Designing a small binder for a bacterial HIT domain protein

How does a small protein grip a surface that mixes an exposed strand, charged side chains and greasy patches? Backbone groups want hydrogen bonds, charges want partners or water, and nonpolar atoms want cover. This site on a bacterial HIT domain protein poses all these problems to a 63-residue minibinder.

The target sequence is: MEESCQICRKAKEEIGKSSYYLFETEHFRVRHSDETKIAGYLIIEAKRHFLDLSMAKPEETAEFGEVLAKTTKAVRQATKPMRVYTFSLAEAVPHFHMHVIPRQEDMPKRYVGRGIMSYPLNPPLDCQSRESVSLSITRAFKSL

The starting binder is: QPTWEYKLIPVKEGAEFDKDAEEIKKVVEEAEKSGLVSQRELITLKGKNGEDVPVIIEVRRVN

The two are predicted to dock like this:
Amino acid sequence: MEESCQICRKAKEEIGKSSYYLFETEHFRVRHSDETKIAGYLIIEAKRHFLDLSMAKPEETAEFGEVLAKTTKAVRQATKPMRVYTFSLAEAVPHFHMHVIPRQEDMPKRYVGRGIMSYPLNPPLDCQSRESVSLSITRAFKSL
Amino acid sequence: QPTWEYKLIPVKEGAEFDKDAEEIKKVVEEAEKSGLVSQRELITLKGKNGEDVPVIIEVRRVN
């Protein structure tokens, strides 16, 4: 646990509370981004504080592949996107996390592909909408 | 052997429902088999007047 890390602090605050994480595996927690307009934009966060997969333990890398694949499939089934983008930068918060973004067919062309990084954040998706899609994704995840 | 806990959270604040419903046992058993440490699911339980009450169940492994 790293006290200055936003991911570590948020996890400490939210463990035992019901609404922030969709589900958690042995080594990862999955949440909906609260800074997005995109329904189904999930973040897979490592439980342990490490920067990237070069620093992950073997059991973490083995589990991550399965978690990423199943999460991507669940997002696709629940939100029916044209593509699901995945990337990890960890520049602002140096703690391993993977973005999982459903790109819908109606996304303006300038935001397709690399342009997704410039997609407007405000106003973010409201809490009710995030909760609704999150429950749908969790149901899809469990059916796999 | 792991121990599992669950929490029931009505979608509508303050809604009353059957906390001993057999559906809860089934959901917890399925969650234990899912391979997930924790998860949330939307289920429907009966209220005291027989009405359908949507409830979020959280199931978590505690050891």
């Amino acid at each position: 646990m790293e006290e200055s890390c936003q991911i570590c602090r948020k996890a400490k605050e939210e463990i035992g509370k019901s609404s922030y994480y969709l589900f958690e595996t042995e080594h990862f927690r999955v949440r909906h981004s609260d800074e997005t307009k995109i329904a189904g934009y999930l973040i897979i966060e490592a439980k342990r504080h490490f920067l990237d997969l070069s620093m992950a333990k073997p059991e973490e890398t083995a589990e991550f592949g399965e978690v990423l694949a199943k999460t991507t499939k669940a997002v696709r089934q629940a939100t029916k996107p044209m593509r699901v983008y995945t990337f990890s930068l960890a520049e602002a918060v140096p703690h391993f996390h993977m973005h999982v973004i459903p790109r819908q067919e109606d996304m303006p062309k300038r935001y397709v592909g690399r342009g997704i990084m410039s997609y407007p954040l405000n106003p973010p998706l409201d809490c009710q909408s995030r909760e609704s899609v999150s429950l749908s994704i969790t149901r899809a995840f469990k059916s796999l | 052997q792991p121990t599992w806990e669950y929490k029931l959270i009505p979608v509508k604040e303050g809604a009353e429902f059957d906390k001993d419903a057999e559906e809860i046992k089934k959901v917890v058993e399925e969650a234990e088999k899912s391979g997930l440490v924790s998860q949330r699911e939307l289920i429907t339980l009966k209220g005291k007047n027989g009405e359908d009450v949507p409830v979020i169940i959280e199931v978590r492994r505690v050891n």

Every structure and effect on binding here comes from prediction, a presumably reasonable guess with no measurement behind it.

Initially, the binder's second strand pairs with target L22 and E24, flanked by salt bridges and some nonpolar packing. Each candidate makes one mutation in the baseline, the best binder so far.

Q: Is the I56L version a better binder than the baseline?

A: No, they are predicted to be on par. On the binder's third strand, I56 only grazes target E131, and leucine grazes that residue and target L135. Binder S38 loses a hydrogen bond to the target's E24 backbone. Such marginal contacts seem to matter little, and I56 stays.

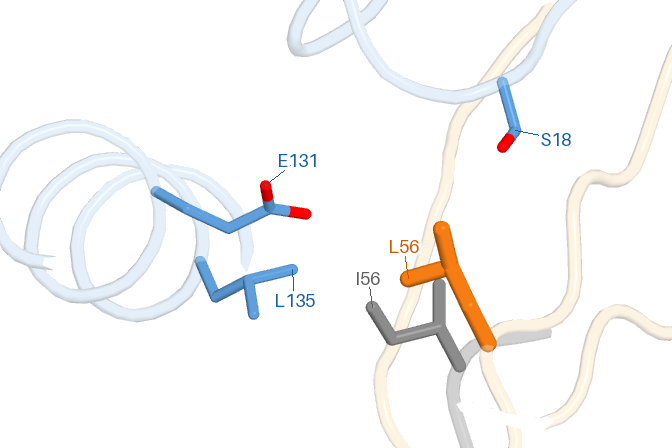
I56L near target S18, E131 and L135, with the old side chain gray, the new one orange and target residues blue. In every panel, a dashed line is a polar contact in that particular model; the text follows the consensus of the predictions, so the two can differ.

Q: How would you characterise the impact of R40G on the bound state?

A: It is predicted to be destabilised. Binder R40, on the second strand, rests against target S19, pairs its backbone with target L22 and forms a salt bridge with target E131. Glycine yields no reliable pose, plausibly because it removes the charge and loosens the strand.

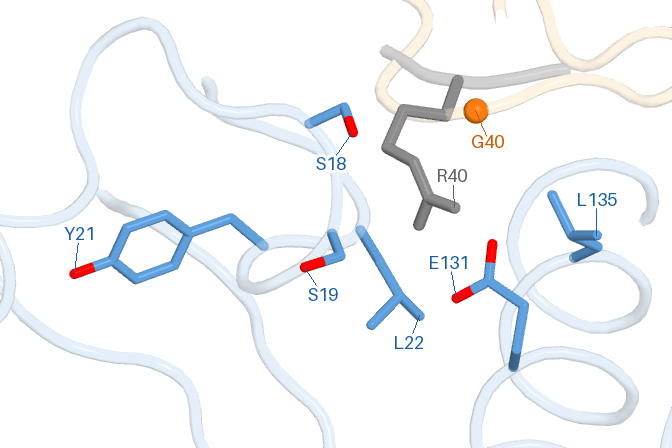
R40G laid onto the baseline pose, near target S19, L22 and E131.

Q: What happens to binding in the K7R variant?

A: It is expected to stay put. On the binder's first strand, K7 donates a hydrogen bond to the backbone of target G16. Arginine bonds to the target's S18 backbone instead and lies against K17 and S18 there. The trade looks even, so K7 remains.

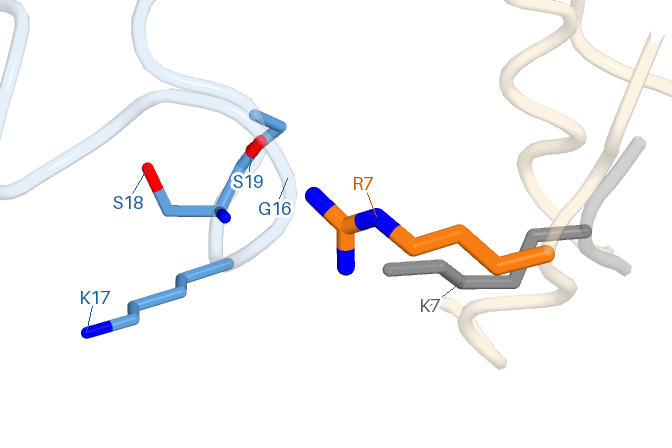
K7R beside target G16, K17 and S18.

Q: Is E58D likely to hurt the interaction?

A: No, the modelled interaction stays about the same. Binder E58, on the third strand, leans on target S18. The shorter aspartate keeps that contact and adds a hydrogen bond to it. Elsewhere, binder E41 settles against target K142, while binder S38 loses a hydrogen bond to target E24. These shifts may cancel, and we keep E58.

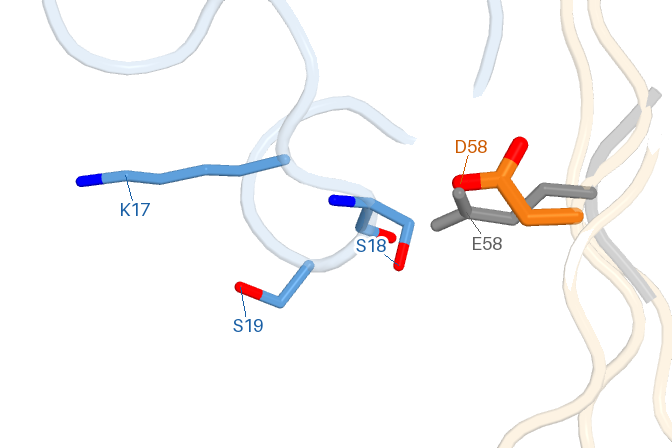
E58D beside target S18.

Q: Might the R61K variant bind more poorly?

A: Yes, poorer binding is expected. Binder R61, on the third strand, forms a salt bridge with target E26. Lysine keeps the charge, yet the complex cannot be placed confidently. Perhaps the acid needs arginine's reach and its forked pair of hydrogen bond donors.

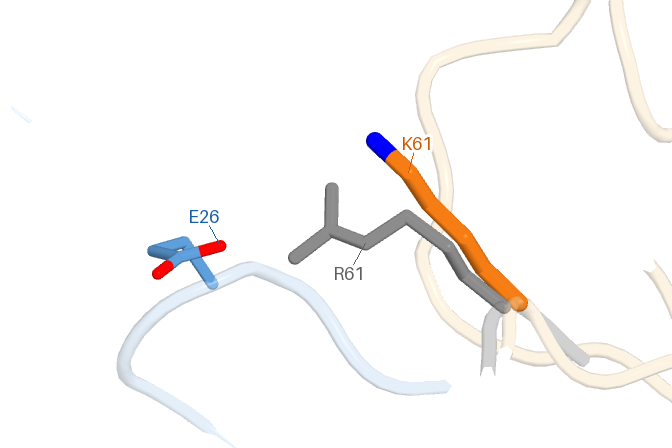
R61K beside target E26.

Q: Is E41V an improvement over the baseline?

A: No, it is predicted to be level. Binder E41, on the second strand, makes a salt bridge with target K142, which valine merely brushes. Binder R40 gains contact with target L135, however, and valine suits strands, so the loss may be offset. E41 stays.

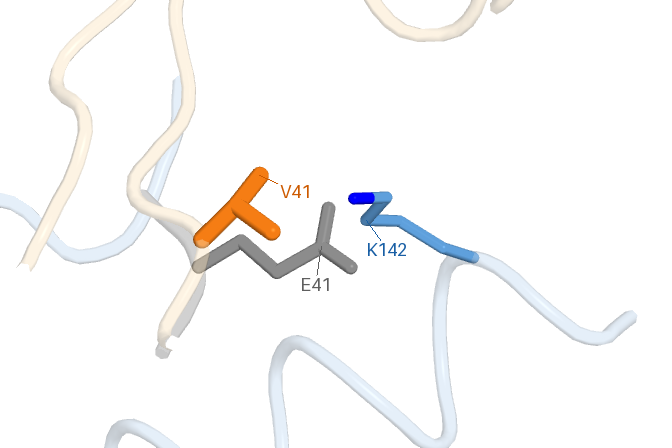
E41V beside target K142.

Q: Does S38I make a better binder?

A: No, a poorer one is predicted. Binder S38 sits in the paired strand, where its backbone and side chain both hydrogen bond with target E24. Isoleucine gives no dependable pose. It lacks the hydroxyl, and its branch close to the backbone may fit badly here.

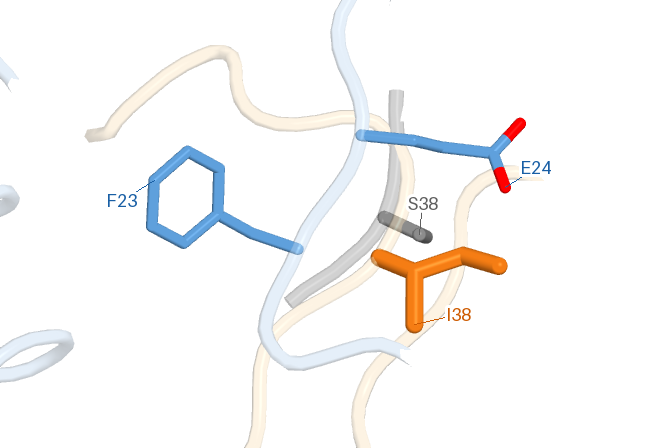
S38I beside target F23 and E24.

Q: What does R61F do to the bound state?

A: The prediction is that it destabilises it. A phenyl ring cannot replace the salt bridge to target E26, and the binder's placement becomes uncertain. As with lysine, the likely trouble is losing arginine's particular fit to the acid.

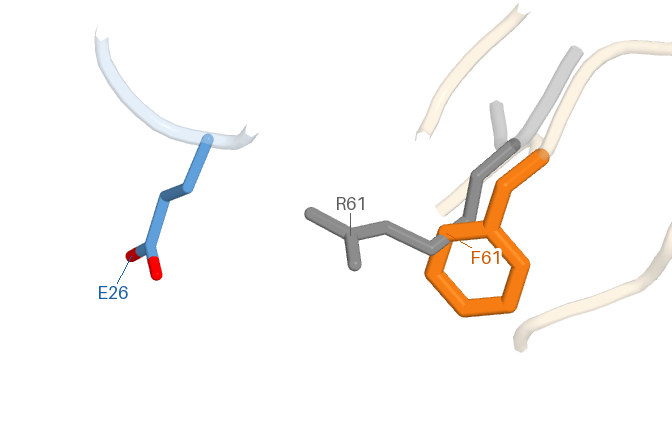
R61F beside target E26.

Q: What happens to binding with R40Y?

A: It is expected to go down. Tyrosine offers bulk and a hydroxyl but no positive charge for target E131, and no convincing pose emerges. Filling the space is apparently not enough.

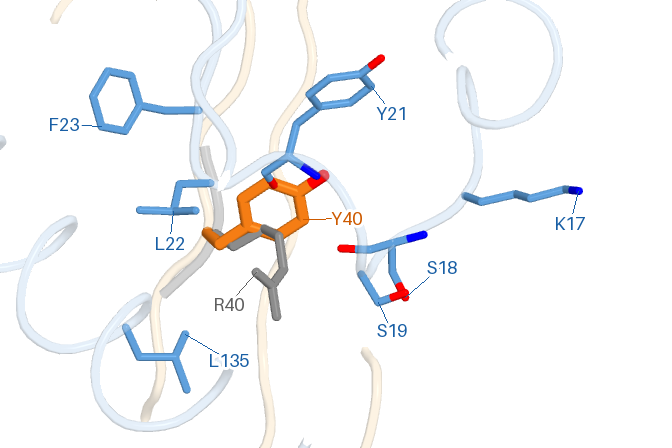
R40Y laid onto the baseline pose, near target S19, L22 and L135.

Q: Would R40E hurt the interaction?

A: Yes, it is predicted to. An acid replaces the partner of target E131, inviting repulsion, and the pose is again unreliable. Glycine, tyrosine and glutamate all lack the positive charge, which suggests that this salt bridge matters.

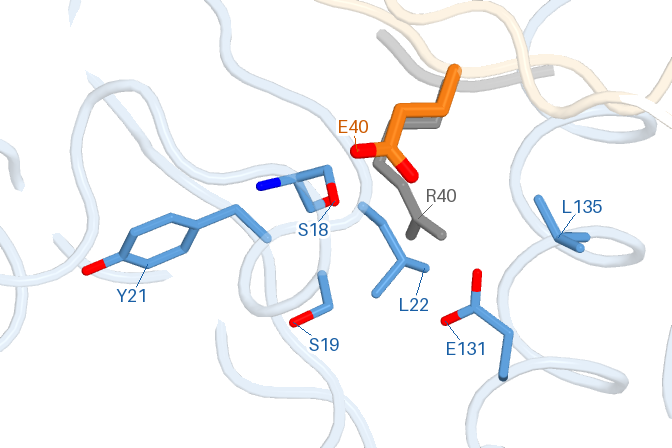
R40E laid onto the baseline pose, near target S19, L22 and E131.

Q: Might S38F be expected to bind more poorly?

A: No, it is predicted to bind far better. Phenylalanine gives up serine's side-chain hydrogen bonds but keeps the backbone pairing with target E24, and spreads over target Y21, L22, F23 and E24. Binder E41 gains packing on target K142 and binder I56 on target L135, while binder V37 slips off target E26. Since isoleucine did poorly, the broad, flat ring probably matters more than greasiness alone. S38F joins the baseline.

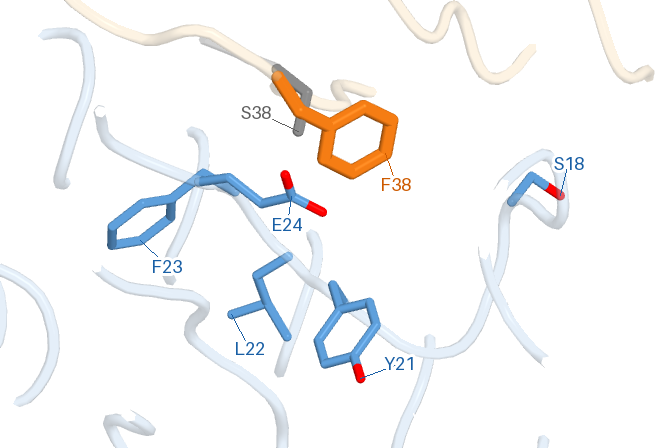
S38F beside target Y21, L22, F23 and E24.

Q: Does L36E improve on this new baseline?

A: No, it is a large predicted step backward. Binder L36, in the loop before the second strand, nestles against target F23 and F141. Glutamate leaves no trustworthy pose, presumably because burying a charge against those rings is costly.

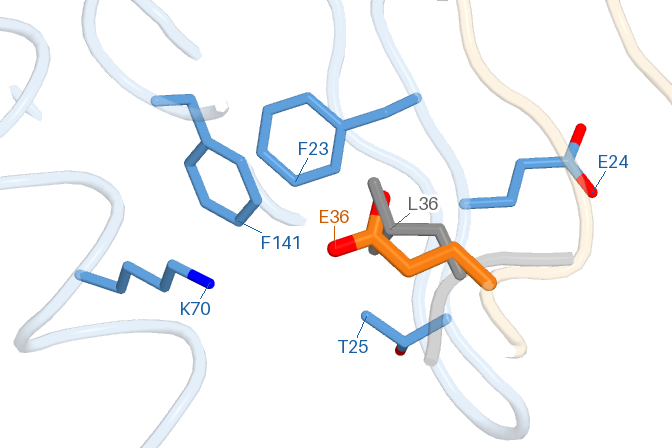
L36E laid onto the baseline pose, near target F23 and F141.

Q: Is the F38E version the better binder?

A: No, it is modelled as far poorer, with no firm pose. The ring that covered target Y21 through E24 is gone, and an acid beside target E24 probably adds repulsion.

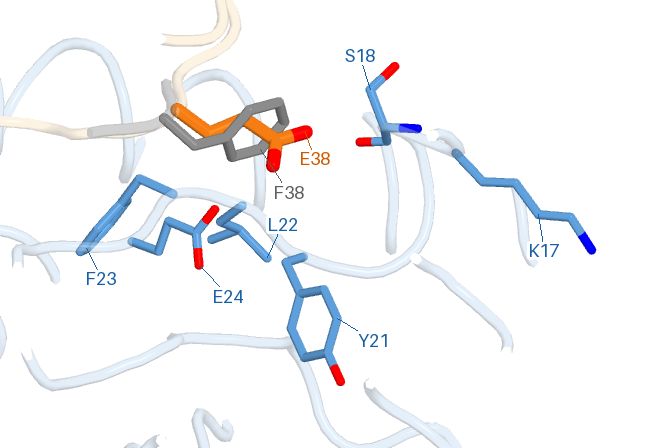
F38E beside target Y21, F23 and E24.

Q: How does R61N affect the bound state?

A: It is greatly destabilised in the prediction, and the pose is unresolved. Asparagine can hydrogen bond, but it is short and neutral, so it offers target E26 no salt bridge. The case for arginine's reach and geometry grows.

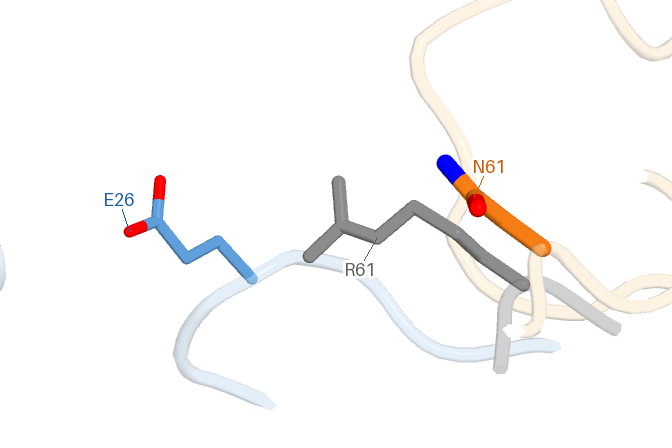
R61N beside target E26.

Q: What becomes of binding in the V37S variant?

A: It is expected to fall. Binder V37, on the second strand, pairs its backbone with target E24 and packs against target E24 and T25. Serine keeps the pairing and trades the packing for hydrogen bonds to those residues' backbones and to target K47. Bonds that water could also supply may not repay the loss of valine's packing and strand preference.

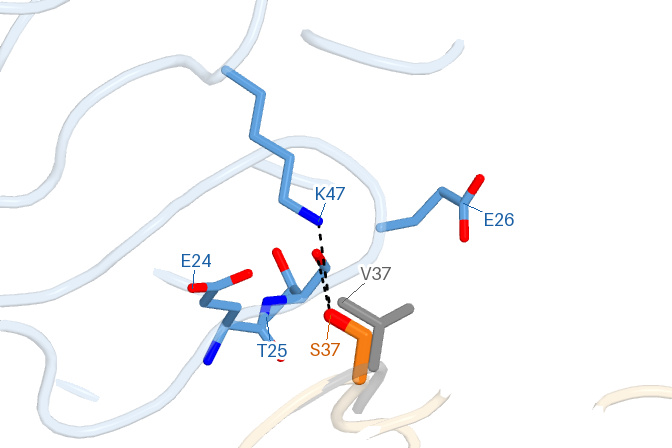
V37S beside target E24, T25 and K47.

Q: Is E58M likely to harm the interaction?

A: Yes, severe harm is predicted, and no secure pose is found. Glutamate's modest contact with target S18 hardly explains so large a drop. Aspartate was tolerated earlier, so this position may need an acid, or at least a polar group.

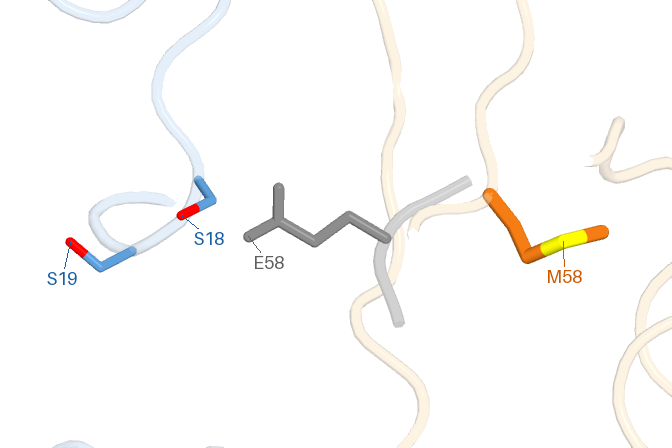
E58M laid onto the baseline pose, near target S18 and S19.

Q: Might F38V bind more poorly?

A: Yes, much poorer binding is expected, with the pose in doubt. Valine is nonpolar but seems too short to span target Y21 through E24, and it branches close to the backbone as isoleucine does.

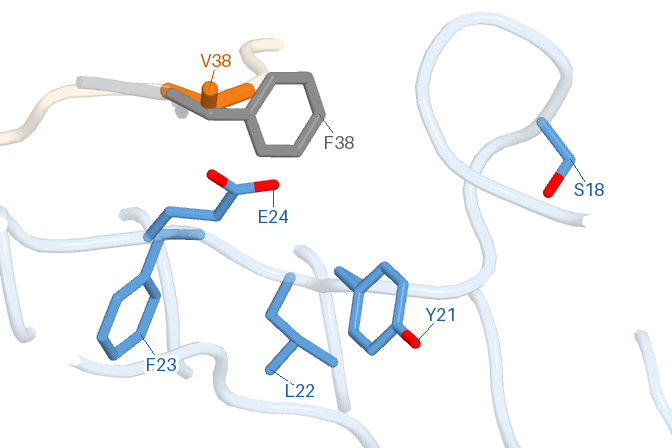
F38V beside target Y21, F23 and E24.

Q: Is Q39A an improvement over the baseline?

A: Yes, a large predicted improvement. Binder Q39, on the second strand, hydrogen bonds to target K142. Alanine gives that up and only lightly touches target L22, F23 and T138, while binder S34 gains a hydrogen bond to the target's K142 backbone. The small side chain may let the surfaces settle closer, though the contacts alone do not establish this. Q39A is carried forward.

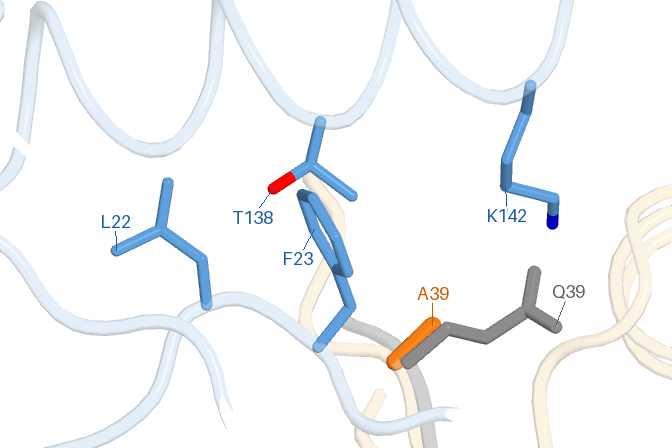
Q39A beside target L22, F23, T138 and K142.

Q: Does E41S give a better binder than this baseline?

A: No, it is predicted to be far poorer, without a credible pose. Binder E41 both lies against target K142 and bridges to its charge. Valine was tolerated in the earlier baseline, so charge alone is an unlikely explanation. Serine may lack the necessary bulk, or E41 may matter more once Q39 is gone.

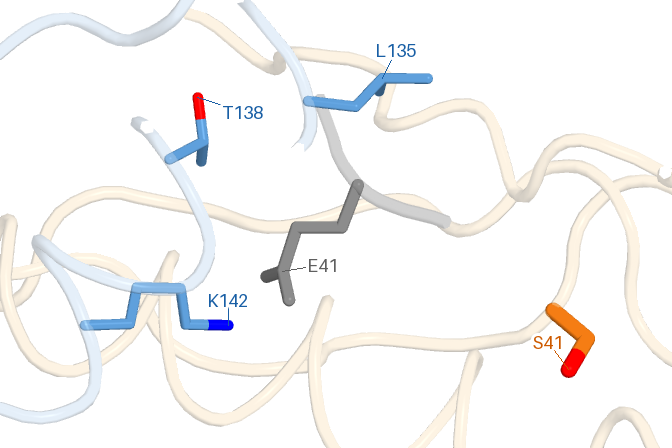
E41S laid onto the baseline pose, near target L135, T138 and K142.

The best design overall carries S38F and Q39A. It is predicted to bind far better than the start, with a confidently modelled interface.

Its sequence is: QPTWEYKLIPVKEGAEFDKDAEEIKKVVEEAEKSGLVFARELITLKGKNGEDVPVIIEVRRVN

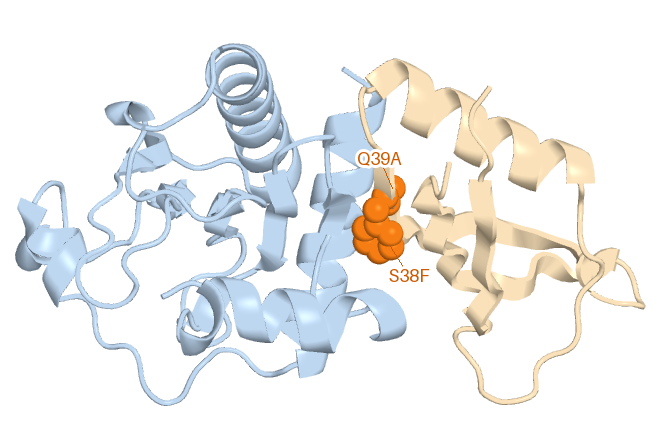
The whole final complex, with the target pale blue, the binder pale orange and side chains that differ from the start as orange spheres.

So what does this target want? The predictions favor a binder strand paired with target L22 and E24, carrying valine at 37, a flat aromatic ring at 38 over target Y21 through E24, and a small residue at 39. Just before it, leucine at binder 36 covers target F23 and F141. Around this core, they favor arginines at binder 40 and 61 for target E131 and E26, and an acid at binder 58 near target S18. Glutamate at binder 41 suits target K142, though valine was level in the starting design. Binder R60 also bridges to target E24 but is untested, and binder positions 7 and 56 accept the conservative swaps tried.

The predictions argue against acids at binder 36, 38 or 40, valine or isoleucine at 38, serine at 37 or 41, methionine at 58, and replacing R40 or R61, even with lysine at 61. They favor a well-fitted, packed side chain over extra hydrogen bonds along the paired strand.